Mutating a nanobody against a HigB family toxin

The nanobody covers a largely helical surface of its target, a HigB family toxin from a type II toxin-antitoxin system. The site joins a stretch near the N-terminus to a strand and helical segment much later in the chain, and it mixes nonpolar and charged side chains.

Target sequence: MHVISEKMLREFWVVHPDSEAPLRAWSRVVNQAKWKTFADVREAIPHADLVGDLTVFNIGENRYRLIVAVHTNRGKVFVRHVLTHPEYDRGQWKEKPSPPRHQSKTKAPQRKDKPE

Starting nanobody: QVQLQESGGGLVQAGGSLRLTCALSERNSSITAMGWFRQPPGKEREFVASLDVLDGITHYTDSVKGRFTISRDNAENTLYLQMNSLKTEDTAVYYCAAPQRRYGRGGYSSLYWGQGTQVTVSS

All structures and mutation effects here are inferred from computer predictions, not measured. Residues are numbered sequentially along each chain, not by an antibody scheme. Mutated residues belong to the binder, and the residues they touch belong to the target. Each variant is built on and compared with the baseline, the best design so far.

1. In CDR2, L54 rests against target P86, E87 and R90. Would L54→I count as affinity maturation? No, predicted affinity erodes sharply, and the variant has no reliable bound position. Isoleucine matches leucine in size but branches nearer the backbone, so shape probably matters here.

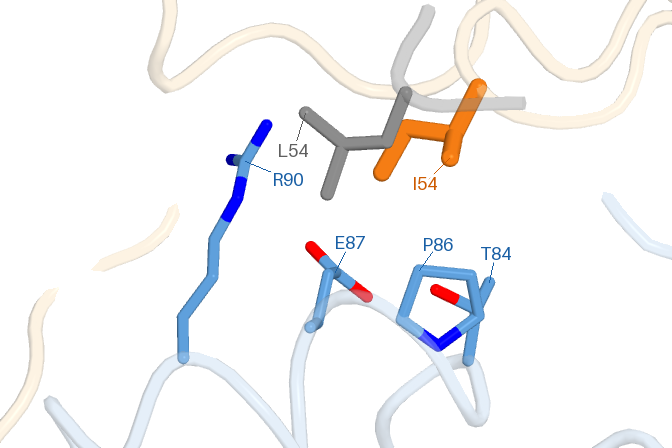
L54→I beside target P86, E87 and R90, with the old side chain gray, the new one orange and target residues blue. Throughout, dashed lines are the polar contacts of just the one model drawn; the text follows the consensus of the predictions, so the two can differ.

2. In CDR3, Y103 lies against target Q92 and W93. Is it true that the Y103→F variant and the baseline bind about equally? It is, by prediction, and the baseline stands. Phenylalanine keeps both contacts and also touches L83, suggesting that the hydroxyl is dispensable.

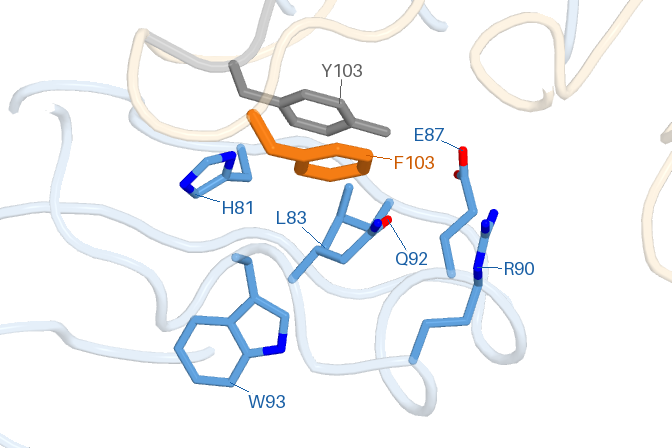
Y103→F with target L83, Q92 and W93.

3. Is a binder with L54→S, changing the leucine on target P86, E87 and R90, better than the baseline? No, it is modelled as a far poorer binder and cannot be placed with confidence. Small, polar serine presumably cannot cover the proline ring and the neighboring side-chain carbons as leucine does.

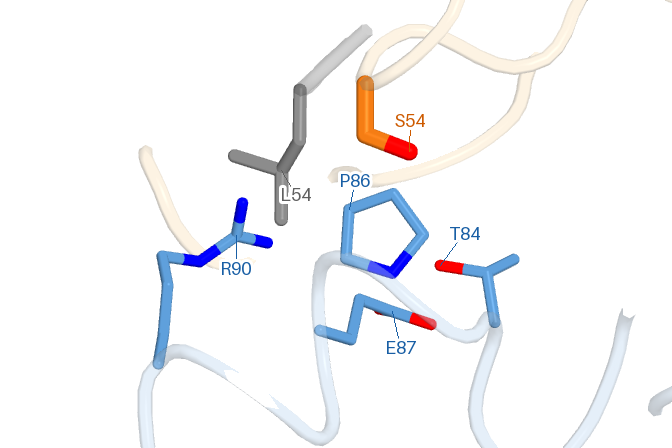
L54→S with target P86, E87 and R90.

4. S50 in CDR2 only grazes target V15. How would binding shift with S50→P? It is predicted to weaken greatly, and no dependable complex emerges. Proline restricts the backbone and lacks an amide hydrogen, so it may distort the base of CDR2.

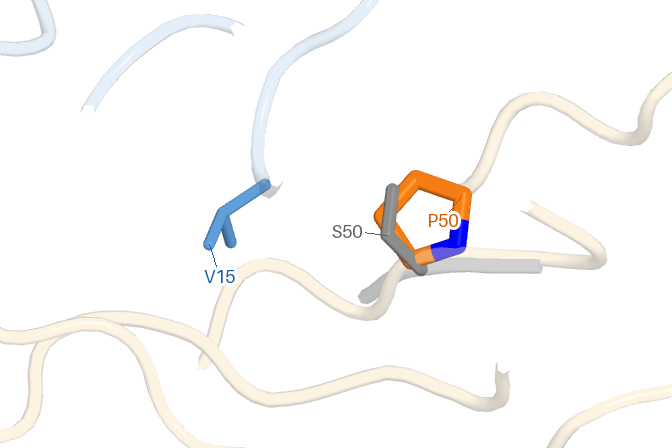
S50→P near target V15, with the variant laid onto the earlier design's pose.

5. D52 in CDR2 makes faint contact with target T84. Is D52→T expected to increase affinity? Yes, an increase is expected, and this variant becomes the baseline. Threonine only brushes H16 and T84, so the contacts explain little. Removing a charge may make this spot easier to bury.

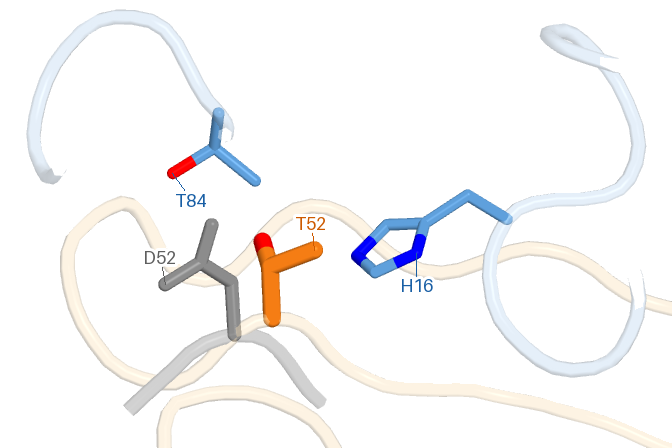
D52→T with target H16 and T84.

6. L54 covers target P86, E87 and R90. R105 in CDR3 forms a salt bridge with target D53, touches K94 and K96, and hydrogen-bonds through its backbone to R80, W93 and E95. Would L54→R + R105→K mature affinity? No, computed affinity falls. R54 sits against the like-charged R90, and K105 barely reaches M8 and R80. The binder shifts, bringing its Y108 onto target F12, V15 and H16. Charge repulsion and the lost CDR3 bonds could each contribute.

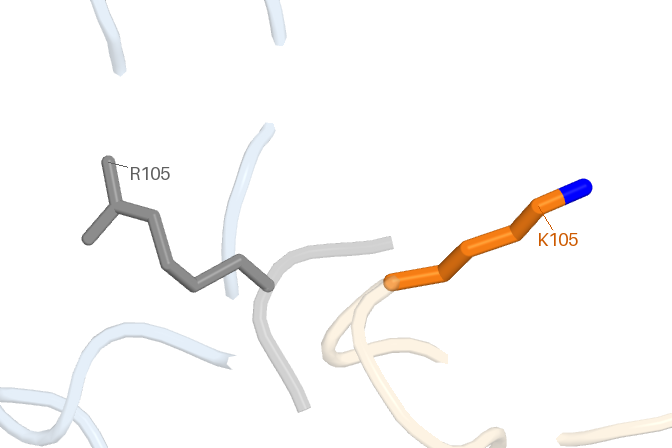
R105→K, with the old binder laid onto the new pose and no target residue close enough to draw.

7. P99 in CDR3 touches target V15. True or false: the P99→Y variant and the baseline bind about equally? False; the variant is predicted to bind better and becomes the baseline. Tyrosine spans E11, F12 and V15, and binder R105 gains contact with target P97. Broader coverage of the helix seems to outweigh the hydrogen bonds lost from binder T32 and Y103 to E87 and from binder G104 to H81.

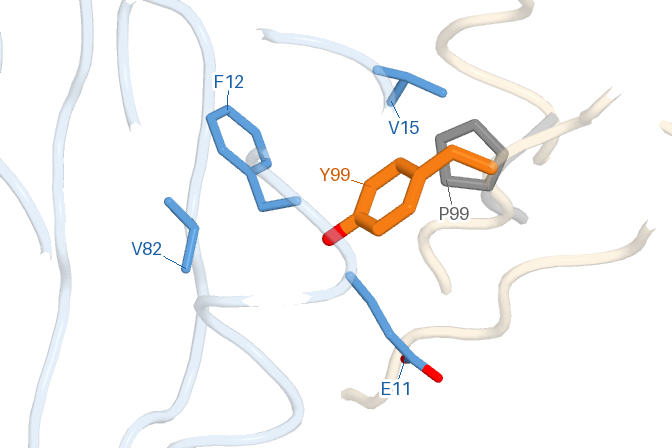
P99→Y with target E11, F12 and V15.

8. L54 meets target P86, E87 and R90, while Y99 meets E11, F12 and V15. Does L54→F + Y99→F make a better binder? No, it makes a much poorer one in the prediction. F99 retains the tyrosine's partners, whereas F54 loses E87. The earlier sensitivity of position 54 makes it the likelier cause, though neither mutation is tested alone.

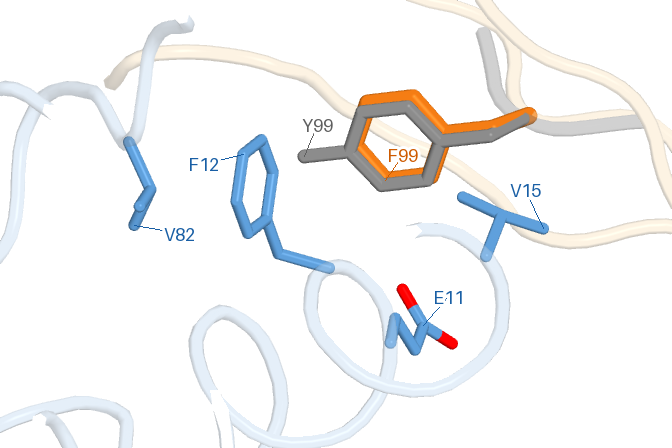
Y99→F with target E11, F12 and V15.

9. S50 now touches target V15 and hydrogen-bonds to its backbone, and Y103 lies on H81, L83, Q92 and W93. How would binding respond to S50→V + Y103→E? It is expected to weaken. V50 touches V15 and P17 without the hydrogen bond, and E103 finds no lasting partner. Binder H59 also leaves P17 and D18, while binder R105 trades P97 for a salt bridge to D53. Losing the serine hydroxyl, the aromatic ring or both may be responsible.

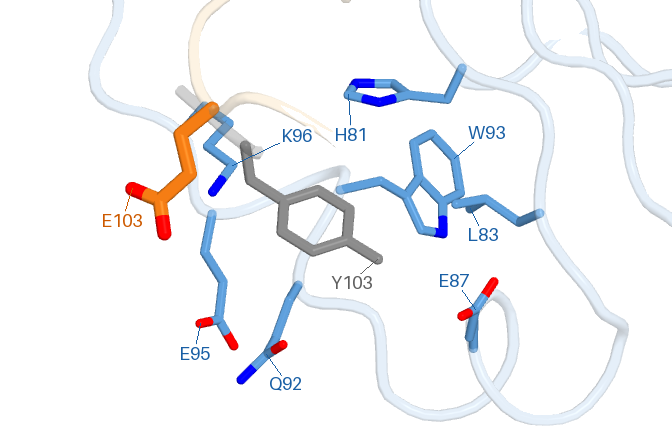
Y103→E with target H81, L83, Q92 and W93.

10. H59 in CDR2 touches target P17 and D18, hydrogen-bonding to the latter, and Y99 covers E11, F12 and V15. Should H59→Y + Y99→T raise affinity? No, a decrease is expected. Y59 keeps both neighbors but bonds to Y64 instead, and T99 scarcely reaches V15. Binder Y103 loses W93, although it and binder G104 regain their hydrogen bonds. Uncovering the helix is a plausible cost, but H59→Y may share the blame.

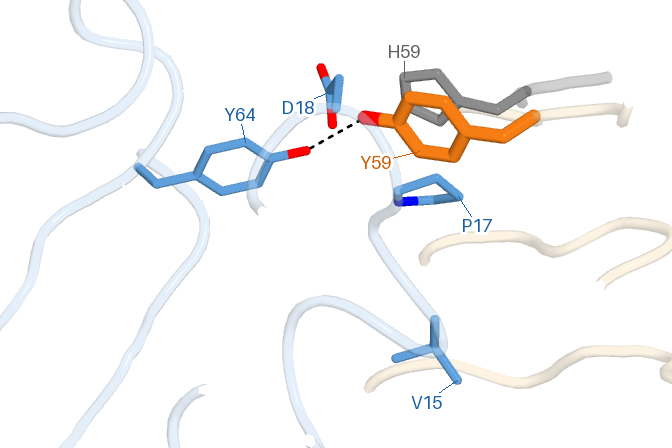
H59→Y with target P17, D18 and Y64.

11. In CDR3, R101 now rests on target L83, and G107 skims R80 and H81. Would R101→T + G107→S be an affinity-maturing change? Yes, predicted affinity improves, and both mutations join the baseline. T101 lightly touches H81 and L83, and S107 has no persistent contact. Binder Y108, however, settles against R80 and H81 and hydrogen-bonds to R80. The pair may act by reshaping the loop, and neither can be credited alone.

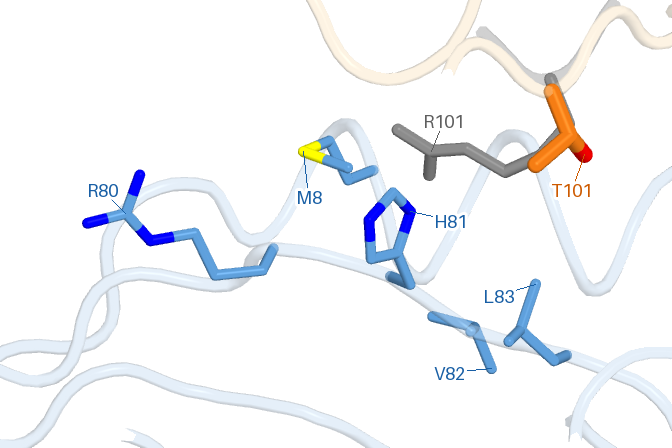
R101→T with target R80, H81 and L83.

12. Y99 sits on target E11, F12 and V15. Is it true that Y99→L leaves binding about equal to the baseline's? Yes, the two are computed to be on par, and tyrosine stays. Leucine holds F12 and V15 but not E11, and binder Y108 loses its hydrogen bond to R80. Covering the two nonpolar residues appears to be the main job of position 99.

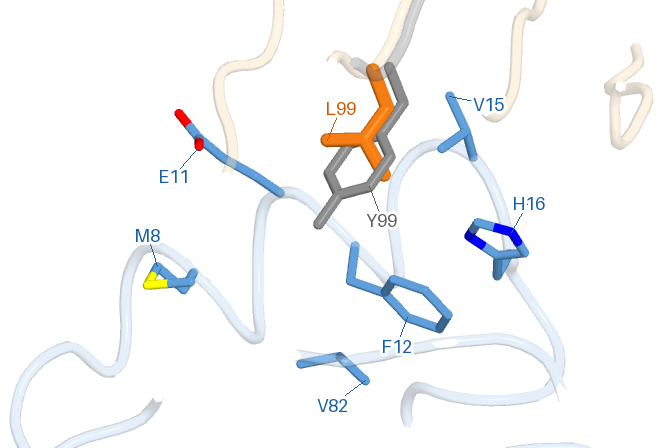
Y99→L with target E11, F12 and V15.

13. Y108 in CDR3 leans on target R80 and H81, with a hydrogen bond to R80. Is the Y108→L version a better binder than the baseline? No, they are predicted to be level, so the baseline is kept. Leucine merely grazes M8, while the backbone of binder L111 gains a hydrogen bond to E11. Either that bond compensates or the tyrosine's contacts add little, which cautions against using them to explain variant 11.

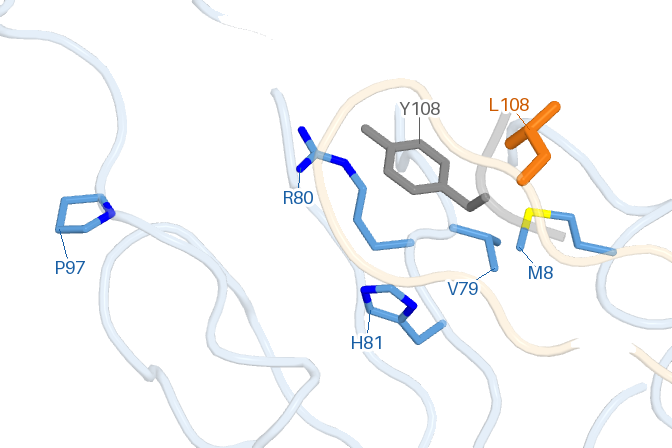
Y108→L with target M8, R80 and H81.

14. T32 in CDR1 lies against target E87. How would binding shift if the binder took on T32→V? It is predicted to stay about the same, and threonine is retained. Valine has a similar branched shape and keeps the E87 contact, so the hydroxyl seems unnecessary in this baseline.

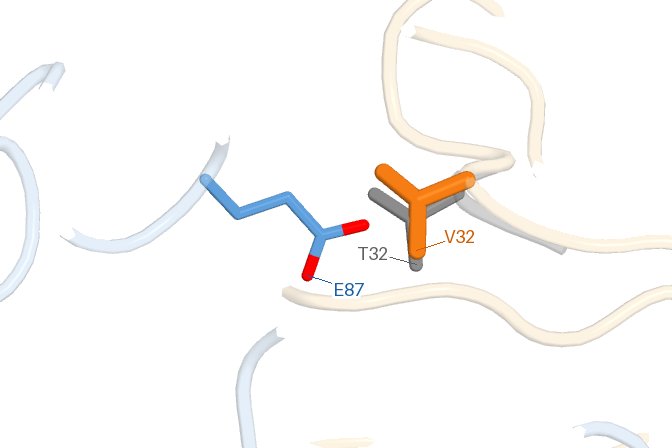
T32→V with target E87.

15. L111 in CDR3 contacts target E11 and V14. Is L111→W expected to increase affinity? No, a large decrease is expected. Tryptophan keeps both contacts, adds V15 and hydrogen-bonds to the E11 backbone, but binder Y108 comes away from R80 and H81. The bulky ring may disturb how CDR3 sits. The contacts alone do not explain so large a drop, since variant 13 gives up the same Y108 interactions without evident cost.

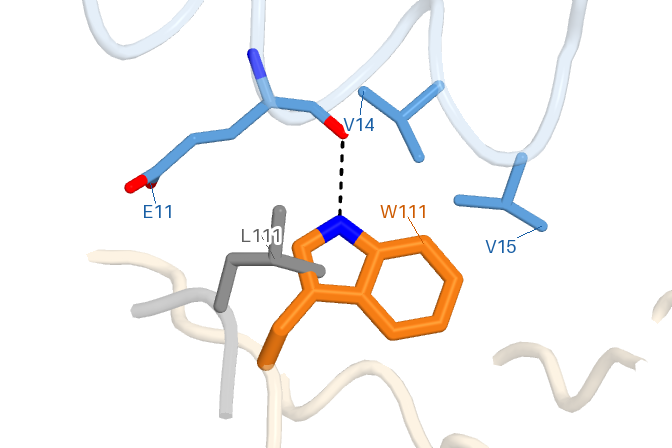
L111→W with target E11, V14 and V15.

16. T32 touches target E87, and T101 just reaches H81 and L83. Would T32→Q + T101→N mature affinity? No, modelled affinity erodes. Q32 lies against L83, T84 and E87, hydrogen-bonding to the T84 side chain and the V82 and T84 backbone. N101 brushes V82, L83 and E87, binder F37 gains V15, and binder Y108 loses R80 and H81. Burying two polar amides may cost more than the new bonds repay, though their separate effects are unknown.

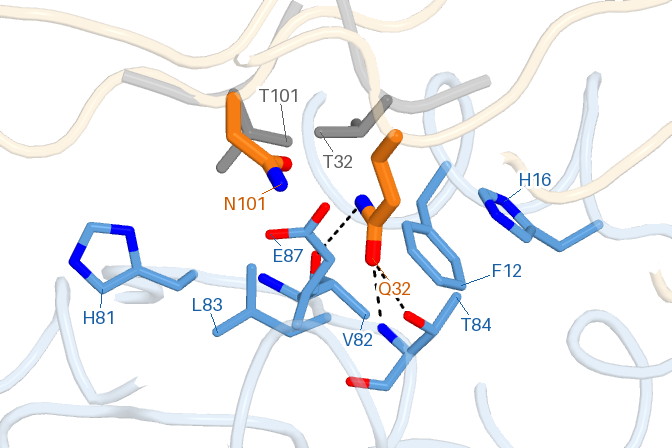
T32→Q + T101→N with target V82, L83, T84 and E87.

17. H59 rests on target P17 and D18, and Y103 on H81, L83, Q92 and W93. True or false: the H59→Y + Y103→H variant binds about as well as the baseline? False; it is predicted to bind worse and is not kept. Y59 adds hydrogen bonds to D18 and Y64, and binder T32 and R102 gain bonds to E87 and H81, respectively. Yet H103 loses L83 and W93, and binder Y108 leaves R80 and H81. The smaller, more polar ring at 103 may be the cause, but H59→Y is never tested alone.

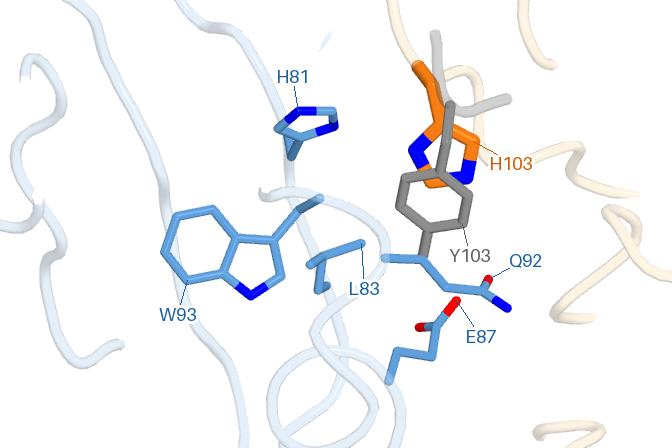
Y103→H with target H81, L83, Q92 and W93.

The best design is variant 11, which carries D52→T + P99→Y + R101→T + G107→S. It is predicted to bind far better than the starting nanobody, and its interface is modelled with confidence.

Final nanobody: QVQLQESGGGLVQAGGSLRLTCALSERNSSITAMGWFRQPPGKEREFVASLTVLDGITHYTDSVKGRFTISRDNAENTLYLQMNSLKTEDTAVYYCAAYQTRYGRGSYSSLYWGQGTQVTVSS

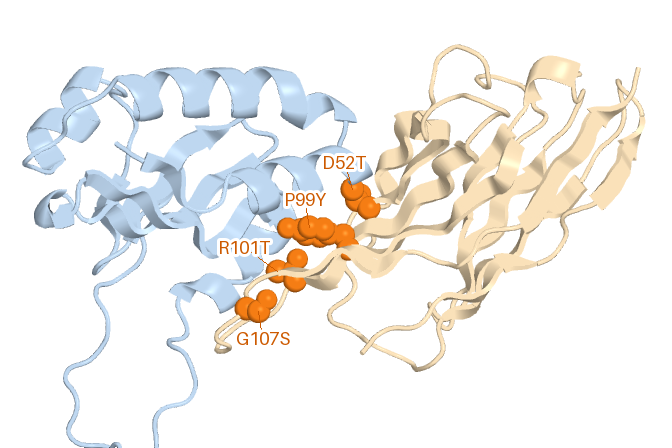
The whole final complex, with the target pale blue, the binder pale orange and the side chains that differ from the start as orange spheres.

The predictions favor a binder that covers this target's exposed nonpolar groups with well-fitting side chains. Binder position 54 does best with leucine against target P86, E87 and R90. Position 99 suits a sizable hydrophobic side chain, tyrosine or leucine, over target F12 and V15. Position 103 suits tyrosine or phenylalanine against target L83, Q92 and W93. Around these, the favored binder keeps S50 bonded to the V15 backbone, H59 on P17 and D18, and L111 on E11 and V14, while its framework places F37 and W113 on V14 and F47 on P17. Threonine is preferred to aspartate at 52, and T101 with S107 is favored as a pair. Positions 32 and 108 tolerate valine and leucine, respectively.

The predictions argue against isoleucine or serine at 54, proline at 50 and tryptophan at 111. With less certainty, because the mutations come in pairs, they also disfavor arginine or phenylalanine at 54, tyrosine at 59, and smaller polar residues at 99 and 103. Extra hydrogen bonds alone are no sign of better predicted binding.